User: The target is an MmcQ/YjbR family DNA-binding protein from Sphingosinicellaceae, and the binder is a nanobody. How does the starting design sit on it?

Target sequence: MPNDLAALESRLRARALAYPEAWEDFPWGERVVKVRKKIFLFLYRTDEALTAGTKLPVSHEFARMFDACTPTGYGLGKSGWITTRLTPATDFDPGLLEDWLDESYRTIAPRTLVKSLP

Starting nanobody: QVQLVESGGGLVQAGGSLRLSCAASESLENFYAIGWFRQAPGPEREFVATISIPGNRAYYRNSVKGRFTISRDNAKNTVYLQMNNMKPEDTAVYYCAATRNPSSPSSKKTIYWGQGTQVTVSS

Here is the predicted structure of the unmutated complex.
């Protein structure tokens, strides 16, 4: 069954914006979600693919086992950023992206906000 | 060196069940994630199921959800894949794979693969 990329985009966006003090910005015309001044999610969709970027200091080697996942370009991969690219045909568990979104937020956000999480 | 040994493959009729085992040469708690990939004739090796060891969370390829279950037995250093309601498209070599927690890129080997076990589903 092909992925509904628009539905998946909406699901991830809604989850990201539910974190404390999360807000979205479009610094280069593409969506990012930030806490305070720092990005914890890149998220954008074309007709061909949904792309999500998350900072994964713990999970980055696990993420690289998946064909859909590559180290984020422009040197960000060296700090644990992973880009996940999903096409309609990509068979990928969206729960992985939600768990990786949680890791990214907990990595980037101030410790006081992280402590308020369950 | 880490060794991963798969067992439990074989021939099964469509609708049948098989249970794969992956025995690790060390404690499962030394890994971040361990799970299963498969390679059928033609396409690339594809993700099937993994379990994240610290959180004990399971992830599945969508086409196997509800049919396959990944689990672990820490005492036996073993991860299992229970495959129910099997279909001919599940025919593949199944590989166990594991990753360590990435603490430093100085170590070159952070991903380990088993040698694979053949699973064949006849119609």
């Amino acid at each position: 069954m092909p992925n509904d990329l628009a539905a998946l985009e909406s699901r991830l966006r809604a989850r990201a914006l539910a974190y404390p003090e999360a807000w979205e910005d479009f610094p280069w015309g593409e969506r990012v979600v930030k806490v305070r001044k720092k990005i914890f999610l890149f998220l954008y969709r074309t007709d061909e693919a949904l792309t999500a970027g998350t900072k994964l200091p713990v999970s980055h080697e696990f993420a690289r086992m998946f064909d859909a996942c590559t180290p984020t370009g422009y040197g960000l991969g060296k700090s644990g950023w992973i880009t996940t690219r999903l096409t309609p045909a990509t068979d990928f568990d969206p729960g992985l992206l939600e768990d990786w979104l949680d890791e990214s937020y907990r990595t980037i956000a101030p410790r006081t906000l992280v402590k308020s999480l369950p | 060196q880490v060794q991963l040994v798969e067992s439990g493959g074989g021939l099964v009729q469509a609708g049948g069940s098989l249970r794969l085992s992956c025995a690790a040469s060390e404690s499962l708690e030394n890994f971040y994630a361990i799970g299963w990939f498969r390679q059928a004739p033609g396409p690339e090796r594809e993700f099937v199921a993994t379990i994240s060891i610290p959180g004990n969370r399971a992830y599945y390829r969508n086409s196997v959800k509800g049919r396959f279950t990944i689990s672990r037995d820490n005492a036996k250093n073993t991860v299992y894949l229970q495959m129910n309601n099997m279909k001919p498209e599940d025919t593949a070599v199944y590989y166990c794979a594991a990753t360590r927690n990435p603490s430093s890129p100085s170590s070159k080997k952070t991903i380990y693969w088993g040698q694979g076990t053949q699973v064949t589903v006849s119609s």

Advisor: It covers two helical stretches and neighbouring loops. Numbering each chain sequentially, binder Ala33, Phe37, Phe47, Thr50, Thr99 and Ile111 meet a hydrophobic patch of target Phe62, Met65 and Phe66. Binder Arg57, Arg61 and Lys65 form salt bridges with target Asp99, Asp91 and Asp93, respectively. All structures and outcomes here come from computer prediction, with nothing measured in a lab.

User: In CDR3, binder Pro102 rests against target Val58. Does P102A impair binding?

Advisor: No, predicted binding is left intact. Ala102 touches target Glu61 instead, so the proline ring seems dispensable. With no gain, the starting design remains the parent sequence, the best so far, on which each candidate is built.

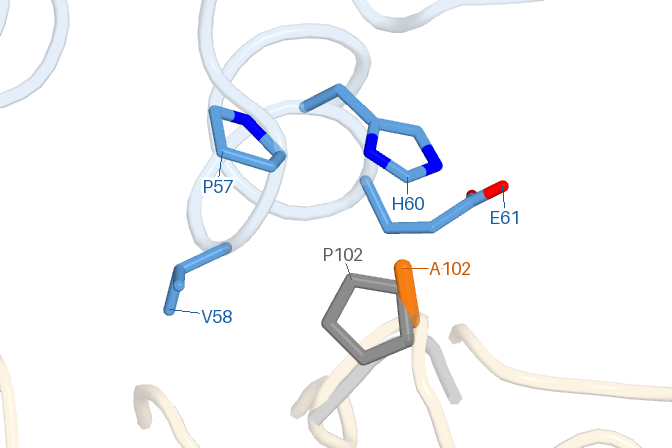
P102A near target Val58 and Glu61, with the old side chain gray, the new one orange and target residues blue. Dashes in these pictures mark polar contacts in a single prediction; only those that persist from model to model count as bonds in the text.

User: In CDR2, Thr50 contacts target Phe62 and Arg57 pairs with target Asp99. Does T50Y/R57Y gain or lose affinity?

Advisor: It loses predicted affinity and has no reliable placement on the target. Losing the salt bridge or crowding target Phe62 could be responsible, but the two changes cannot be separated.

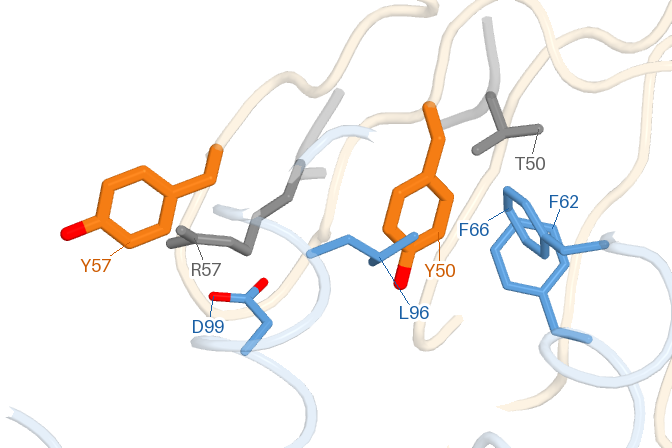
T50Y/R57Y beside target Phe62, Phe66, Leu96 and Asp99.

User: Tyr32 in CDR1 touches target Val58, Ser59 and Phe62, and hydrogen-bonds to that serine. Is binding diminished with Y32L?

Advisor: No, it is predicted to be undiminished. Leu32 keeps only the contact with target Val58, which suggests that the ring and its hydrogen bond add little here. The parent sequence stays.

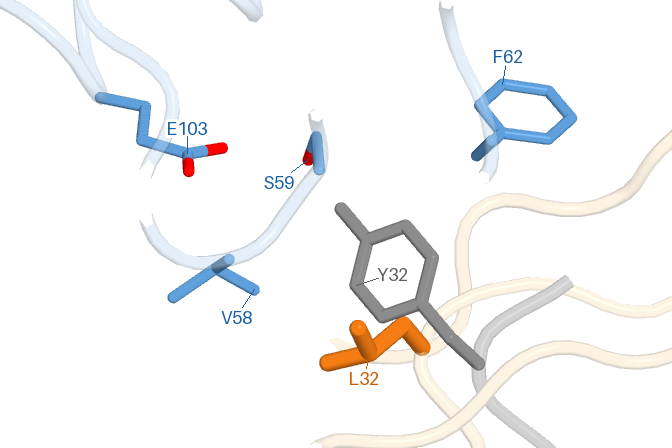
Y32L with target Val58, Ser59, Phe62 and Glu103.

User: In CDR3, Ala98 grazes target Met65 and Asn101 grazes target Val58. Does A98D/N101G outperform the parent sequence?

Advisor: No, it underperforms badly in the prediction, and its position becomes uncertain. Such faint contacts do not explain the drop. A charge at the loop's base or a flexible glycine might disturb the shape of CDR3.

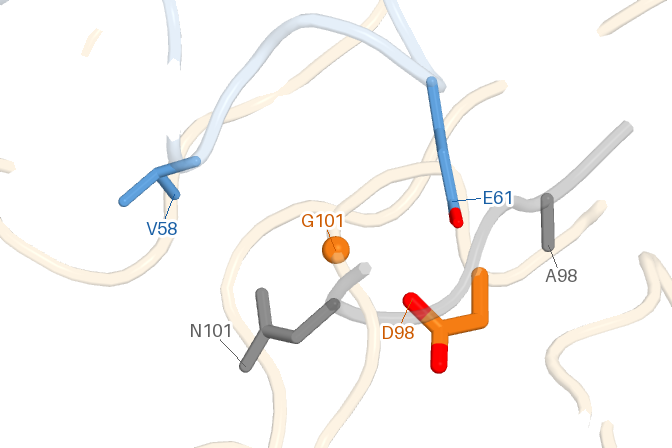
A98D/N101G near target Val58 and Glu61.

User: Tyr59 in CDR2 lies against target Phe62, Asp93, Gly95, Leu96 and Asp99, hydrogen-bonding to the last. Asn101 skims target Val58. Which binds more tightly, Y59L/N101M or the parent sequence?

Advisor: The parent sequence, by a wide predicted margin. The candidate finds no dependable binding position. Tyr59 has far more contacts to lose, though this pair alone cannot assign blame.

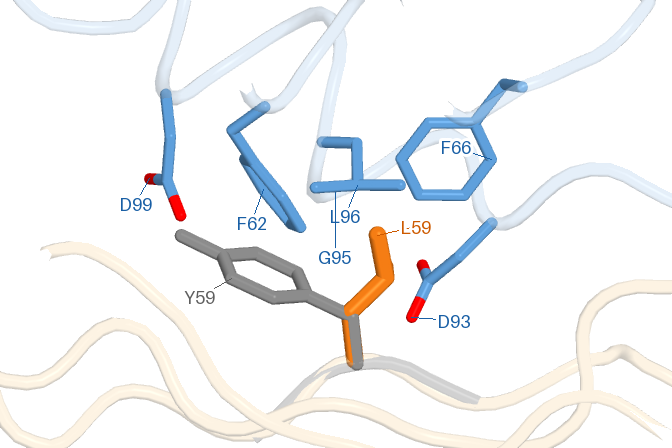
Y59L, laid onto the earlier design's pose, with target Phe62, Asp93, Gly95, Leu96 and Asp99.

User: Ala97 lightly touches target Met65, while Thr110, also in CDR3, contacts and hydrogen-bonds to target Glu61. Does A97S/T110Y impair binding?

Advisor: Yes, predicted binding is impaired, and the arrangement of the complex is unclear. Tyrosine may be too long to reproduce threonine's close hydrogen bond, although the serine could also contribute.

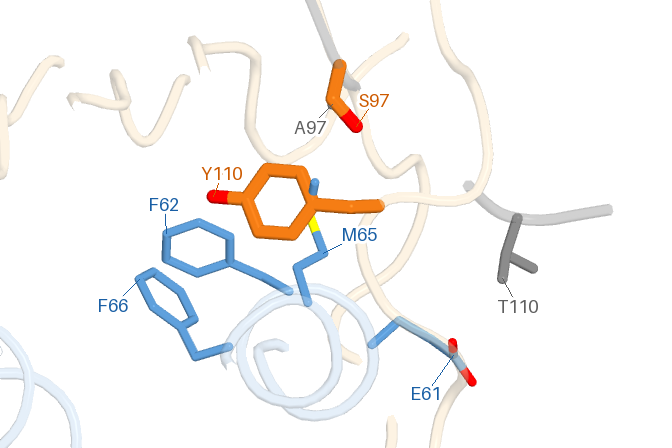
A97S/T110Y, laid onto the earlier design's pose, near target Glu61, Phe62 and Met65.

User: Y59E replaces the ring lying over target Gly95 and Leu96. Does it gain or lose affinity?

Advisor: It loses a great deal of predicted affinity and cannot be placed with confidence. Glutamate removes the aromatic surface and would bring a negative charge between target Asp93 and Asp99, probably adding repulsion.

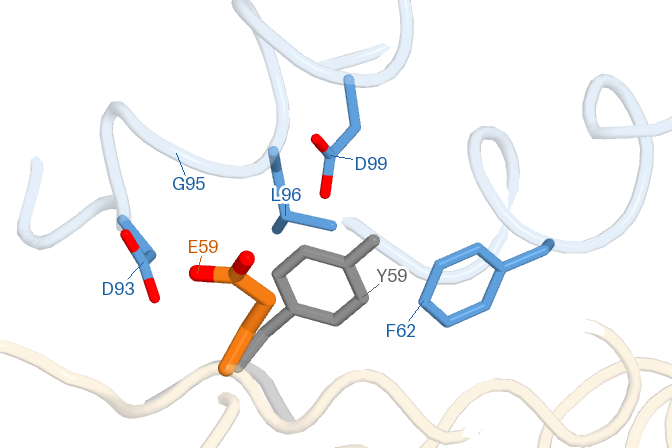
Y59E, laid onto the earlier design's pose, among target Asp93, Gly95, Leu96 and Asp99.

User: Y59L alone puts an uncharged side chain where tyrosine touches target Leu96 and bonds to target Asp99. Is binding diminished?

Advisor: Yes, sharply, according to the prediction, again without a trustworthy pose. This change is enough to account for the Y59L/N101M result. Hydrophobicity alone seems insufficient, since leucine has neither the flat ring nor the hydroxyl.

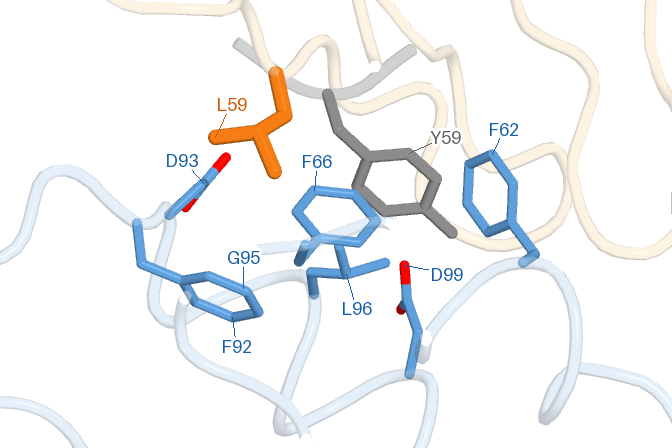
Y59L surrounded by target Phe62, Phe66, Asp93, Gly95, Leu96 and Asp99.

User: Y59L/I111G changes that same tyrosine along with CDR3's Ile111, which leans on target Met65. Does it outperform the parent sequence?

Advisor: No, it is predicted to underperform by far, with no settled placement. Because Y59L already causes a large loss, this says little about position 111.

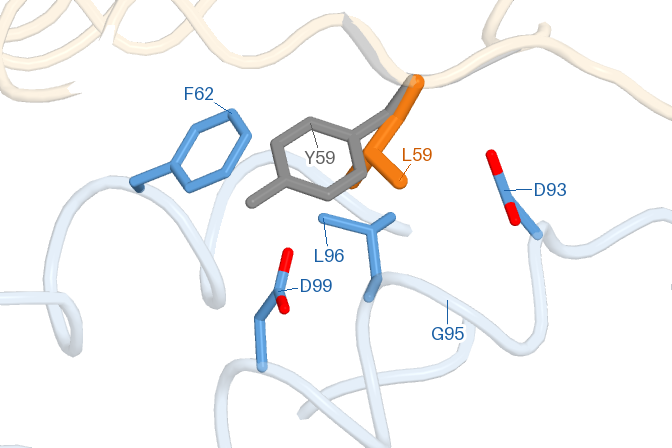
Y59L, laid onto the earlier design's pose, near target Phe62, Gly95, Leu96 and Asp99.

User: In CDR1, Ala33 touches target Phe62, and Ile34 has no consistent target contact. Which binds more tightly, A33Q/I34V or the parent sequence?

Advisor: The candidate does, in the prediction, and becomes the parent sequence. Gln33 still meets target Phe62, Val34 makes no lasting contact, and binder Tyr32 stops resting against target Ser59. The longer glutamine may fill space better, or valine may adjust the loop from within; neither can be credited alone.

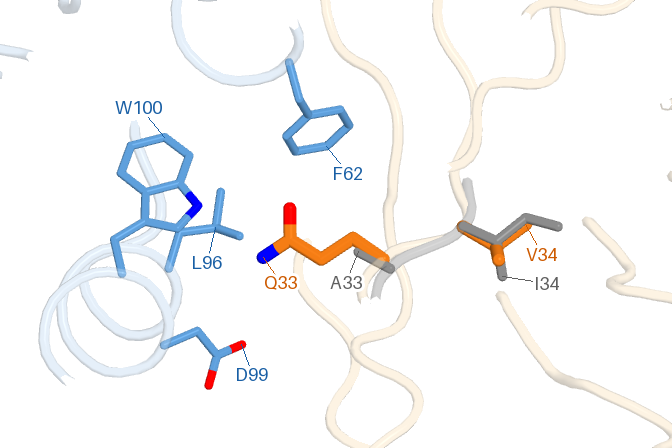
A33Q/I34V, with the old binder laid onto the new pose, near target Phe62, Leu96, Asp99 and Trp100.

User: Gln33 now sits against target Phe62. Tyr59 covers target Asp93, Gly95, Leu96 and Asp99, hydrogen-bonding to that Asp99 and the Gly95 backbone. Does Q33F/Y59G impair binding?

Advisor: Yes, predicted binding is severely impaired, and no convincing pose emerges. Removing the tyrosine side chain is the likely cause, given the other changes there, so phenylalanine at 33 cannot be judged.

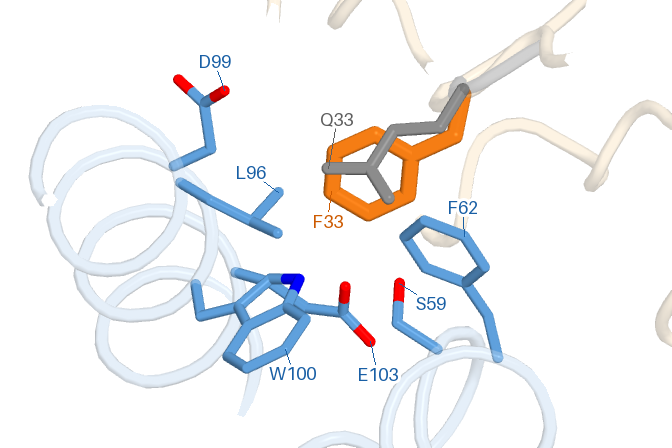
Q33F near target Ser59, Phe62, Leu96, Trp100 and Glu103.

User: Thr50 borders target Phe62. Does T50N gain or lose affinity?

Advisor: It loses predicted affinity, although Asn50 still touches that ring. The contacts alone do not explain it. Threonine's compact, methyl-bearing side chain may suit this hydrophobic spot better than a polar amide.

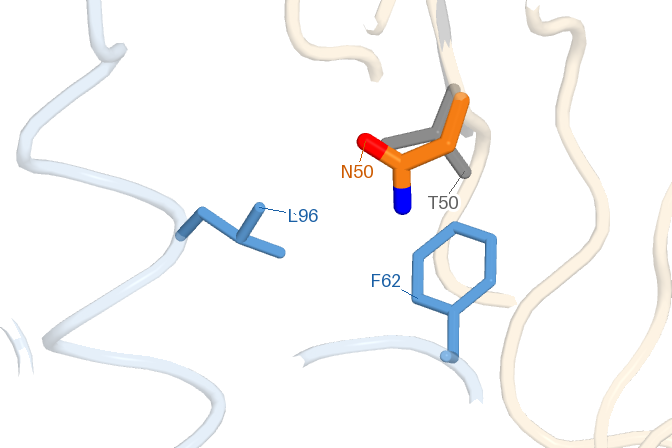
T50N beside target Phe62 and Leu96.

User: In the current parent sequence, Ile111 contacts target Glu61 and Phe62. Is binding diminished with I111L?

Advisor: No, predicted binding is enhanced, and this candidate becomes the parent sequence. Leu111 touches the same two residues, so no new partner explains the gain. Its different branching may simply fit the helix surface better.

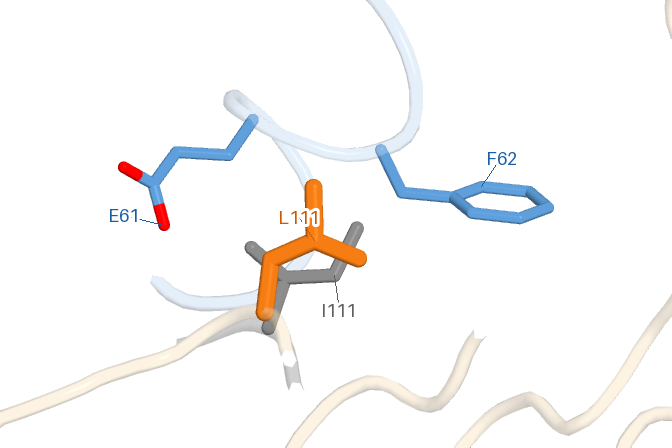
I111L against target Glu61 and Phe62.

User: Ser52 in CDR2 now hydrogen-bonds to target Asp99. Does S52G outperform the parent sequence?

Advisor: No, it is predicted to underperform. Gly52 has no stable target contact, and binder Arg57 ends up near the like-charged target Arg11. The serine hydroxyl probably helps hold CDR2 in place on the aspartate.

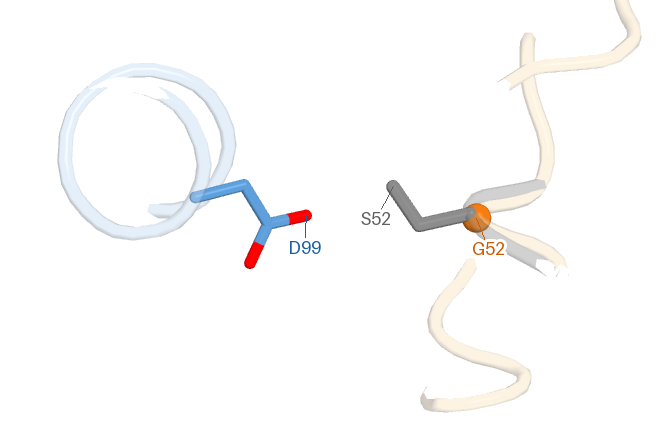
S52G next to target Asp99.

User: Y59A shortens the side chain that hydrogen-bonds to target Gly95 and Asp99. Which binds more tightly, this candidate or the parent sequence?

Advisor: The parent sequence is predicted to bind far more tightly. Ala59 touches only target Asp93 and Leu96, and both hydrogen bonds disappear. Farther away, binder Thr110 loses its hydrogen bond to target Glu61, and binder Leu111 leaves target Phe62. That suggests the tyrosine steadies the whole interface.

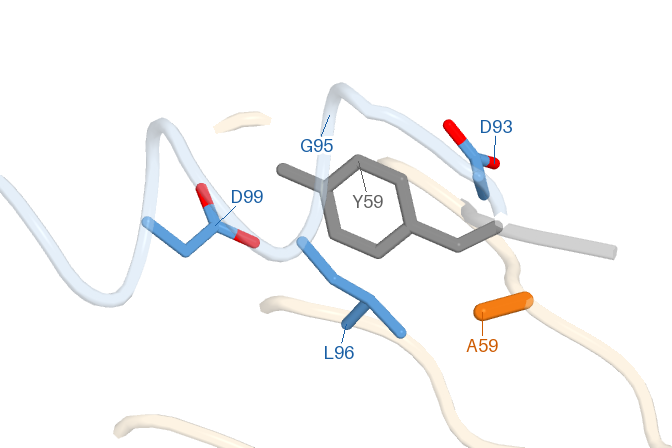
Y59A with target Asp93, Gly95, Leu96 and Asp99.

User: Tyr32 now lies against target Glu103 and hydrogen-bonds to the backbone of target Asp99. Does Y32K impair binding?

Advisor: No, it greatly improves predicted binding and is carried forward. Lys32 forms a salt bridge with target Glu103. Binder Thr99 shifts from target Phe62 to Val58, and binder Thr110 gains a backbone hydrogen bond to target Glu61. Leucine made no difference here in the starting design, so the benefit probably comes from a positive charge reaching an acidic partner.

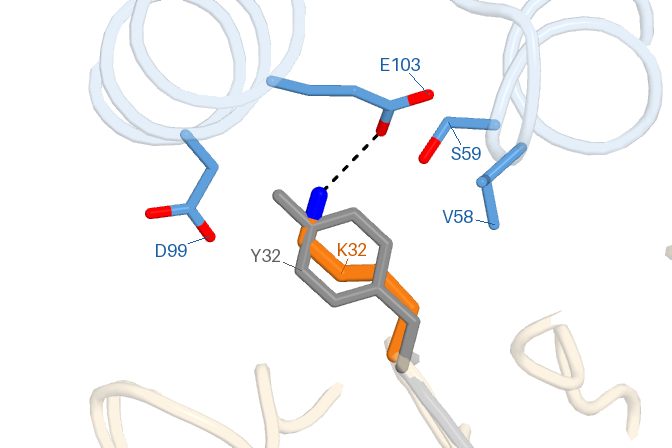
Y32K with target Val58, Ser59, Asp99 and Glu103.

User: Which design is best overall?

Advisor: The one carrying Y32K/A33Q/I34V/I111L. It has a confidently modelled interface and is predicted to bind far better than the starting design.

Final nanobody: QVQLVESGGGLVQAGGSLRLSCAASESLENFKQVGWFRQAPGPEREFVATISIPGNRAYYRNSVKGRFTISRDNAKNTVYLQMNNMKPEDTAVYYCAATRNPSSPSSKKTLYWGQGTQVTVSS

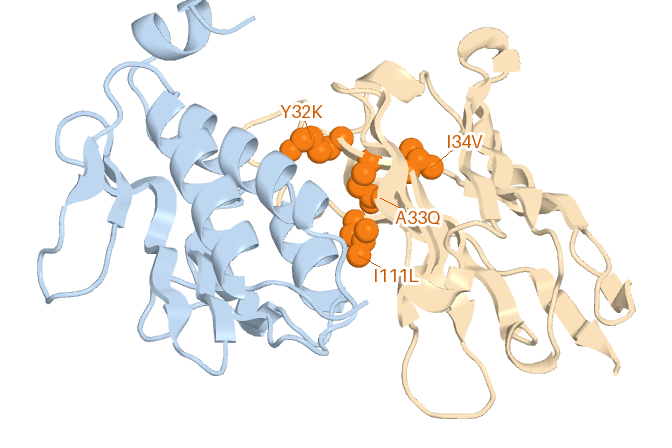
The whole final complex, with the target pale blue, the binder pale orange and side chains that differ from the start as orange spheres.

User: What does this target want from a binder?

Advisor: The predictions favor hydrophobic cover for its exposed patch, plus positive charges and hydrogen-bond donors for the surrounding acidic residues. The clearest requirement is tyrosine at binder position 59, lying over target Gly95 and Leu96 and bonding to target Asp99. Binder Ser52 and Arg57 engage that same aspartate. Lysine at 32 pairs with target Glu103, binder Arg61 with target Asp91, and binder Thr110 hydrogen-bonds to target Glu61, though the evidence for positions 57, 61 and 110 rests on contacts or paired changes.

Around target Phe62, Met65 and Phe66, the predictions favor leucine at binder position 111, compact threonine at 50, and Gln33 together with Val34, supported by framework Phe37, Phe47 and Trp113. Position 102 tolerates alanine.

They argue against small, aliphatic or acidic replacements for binder Tyr59, asparagine at 50 and glycine at 52. The pairs T50Y/R57Y, A97S/T110Y and A98D/N101G are also disfavored, without showing which member is responsible.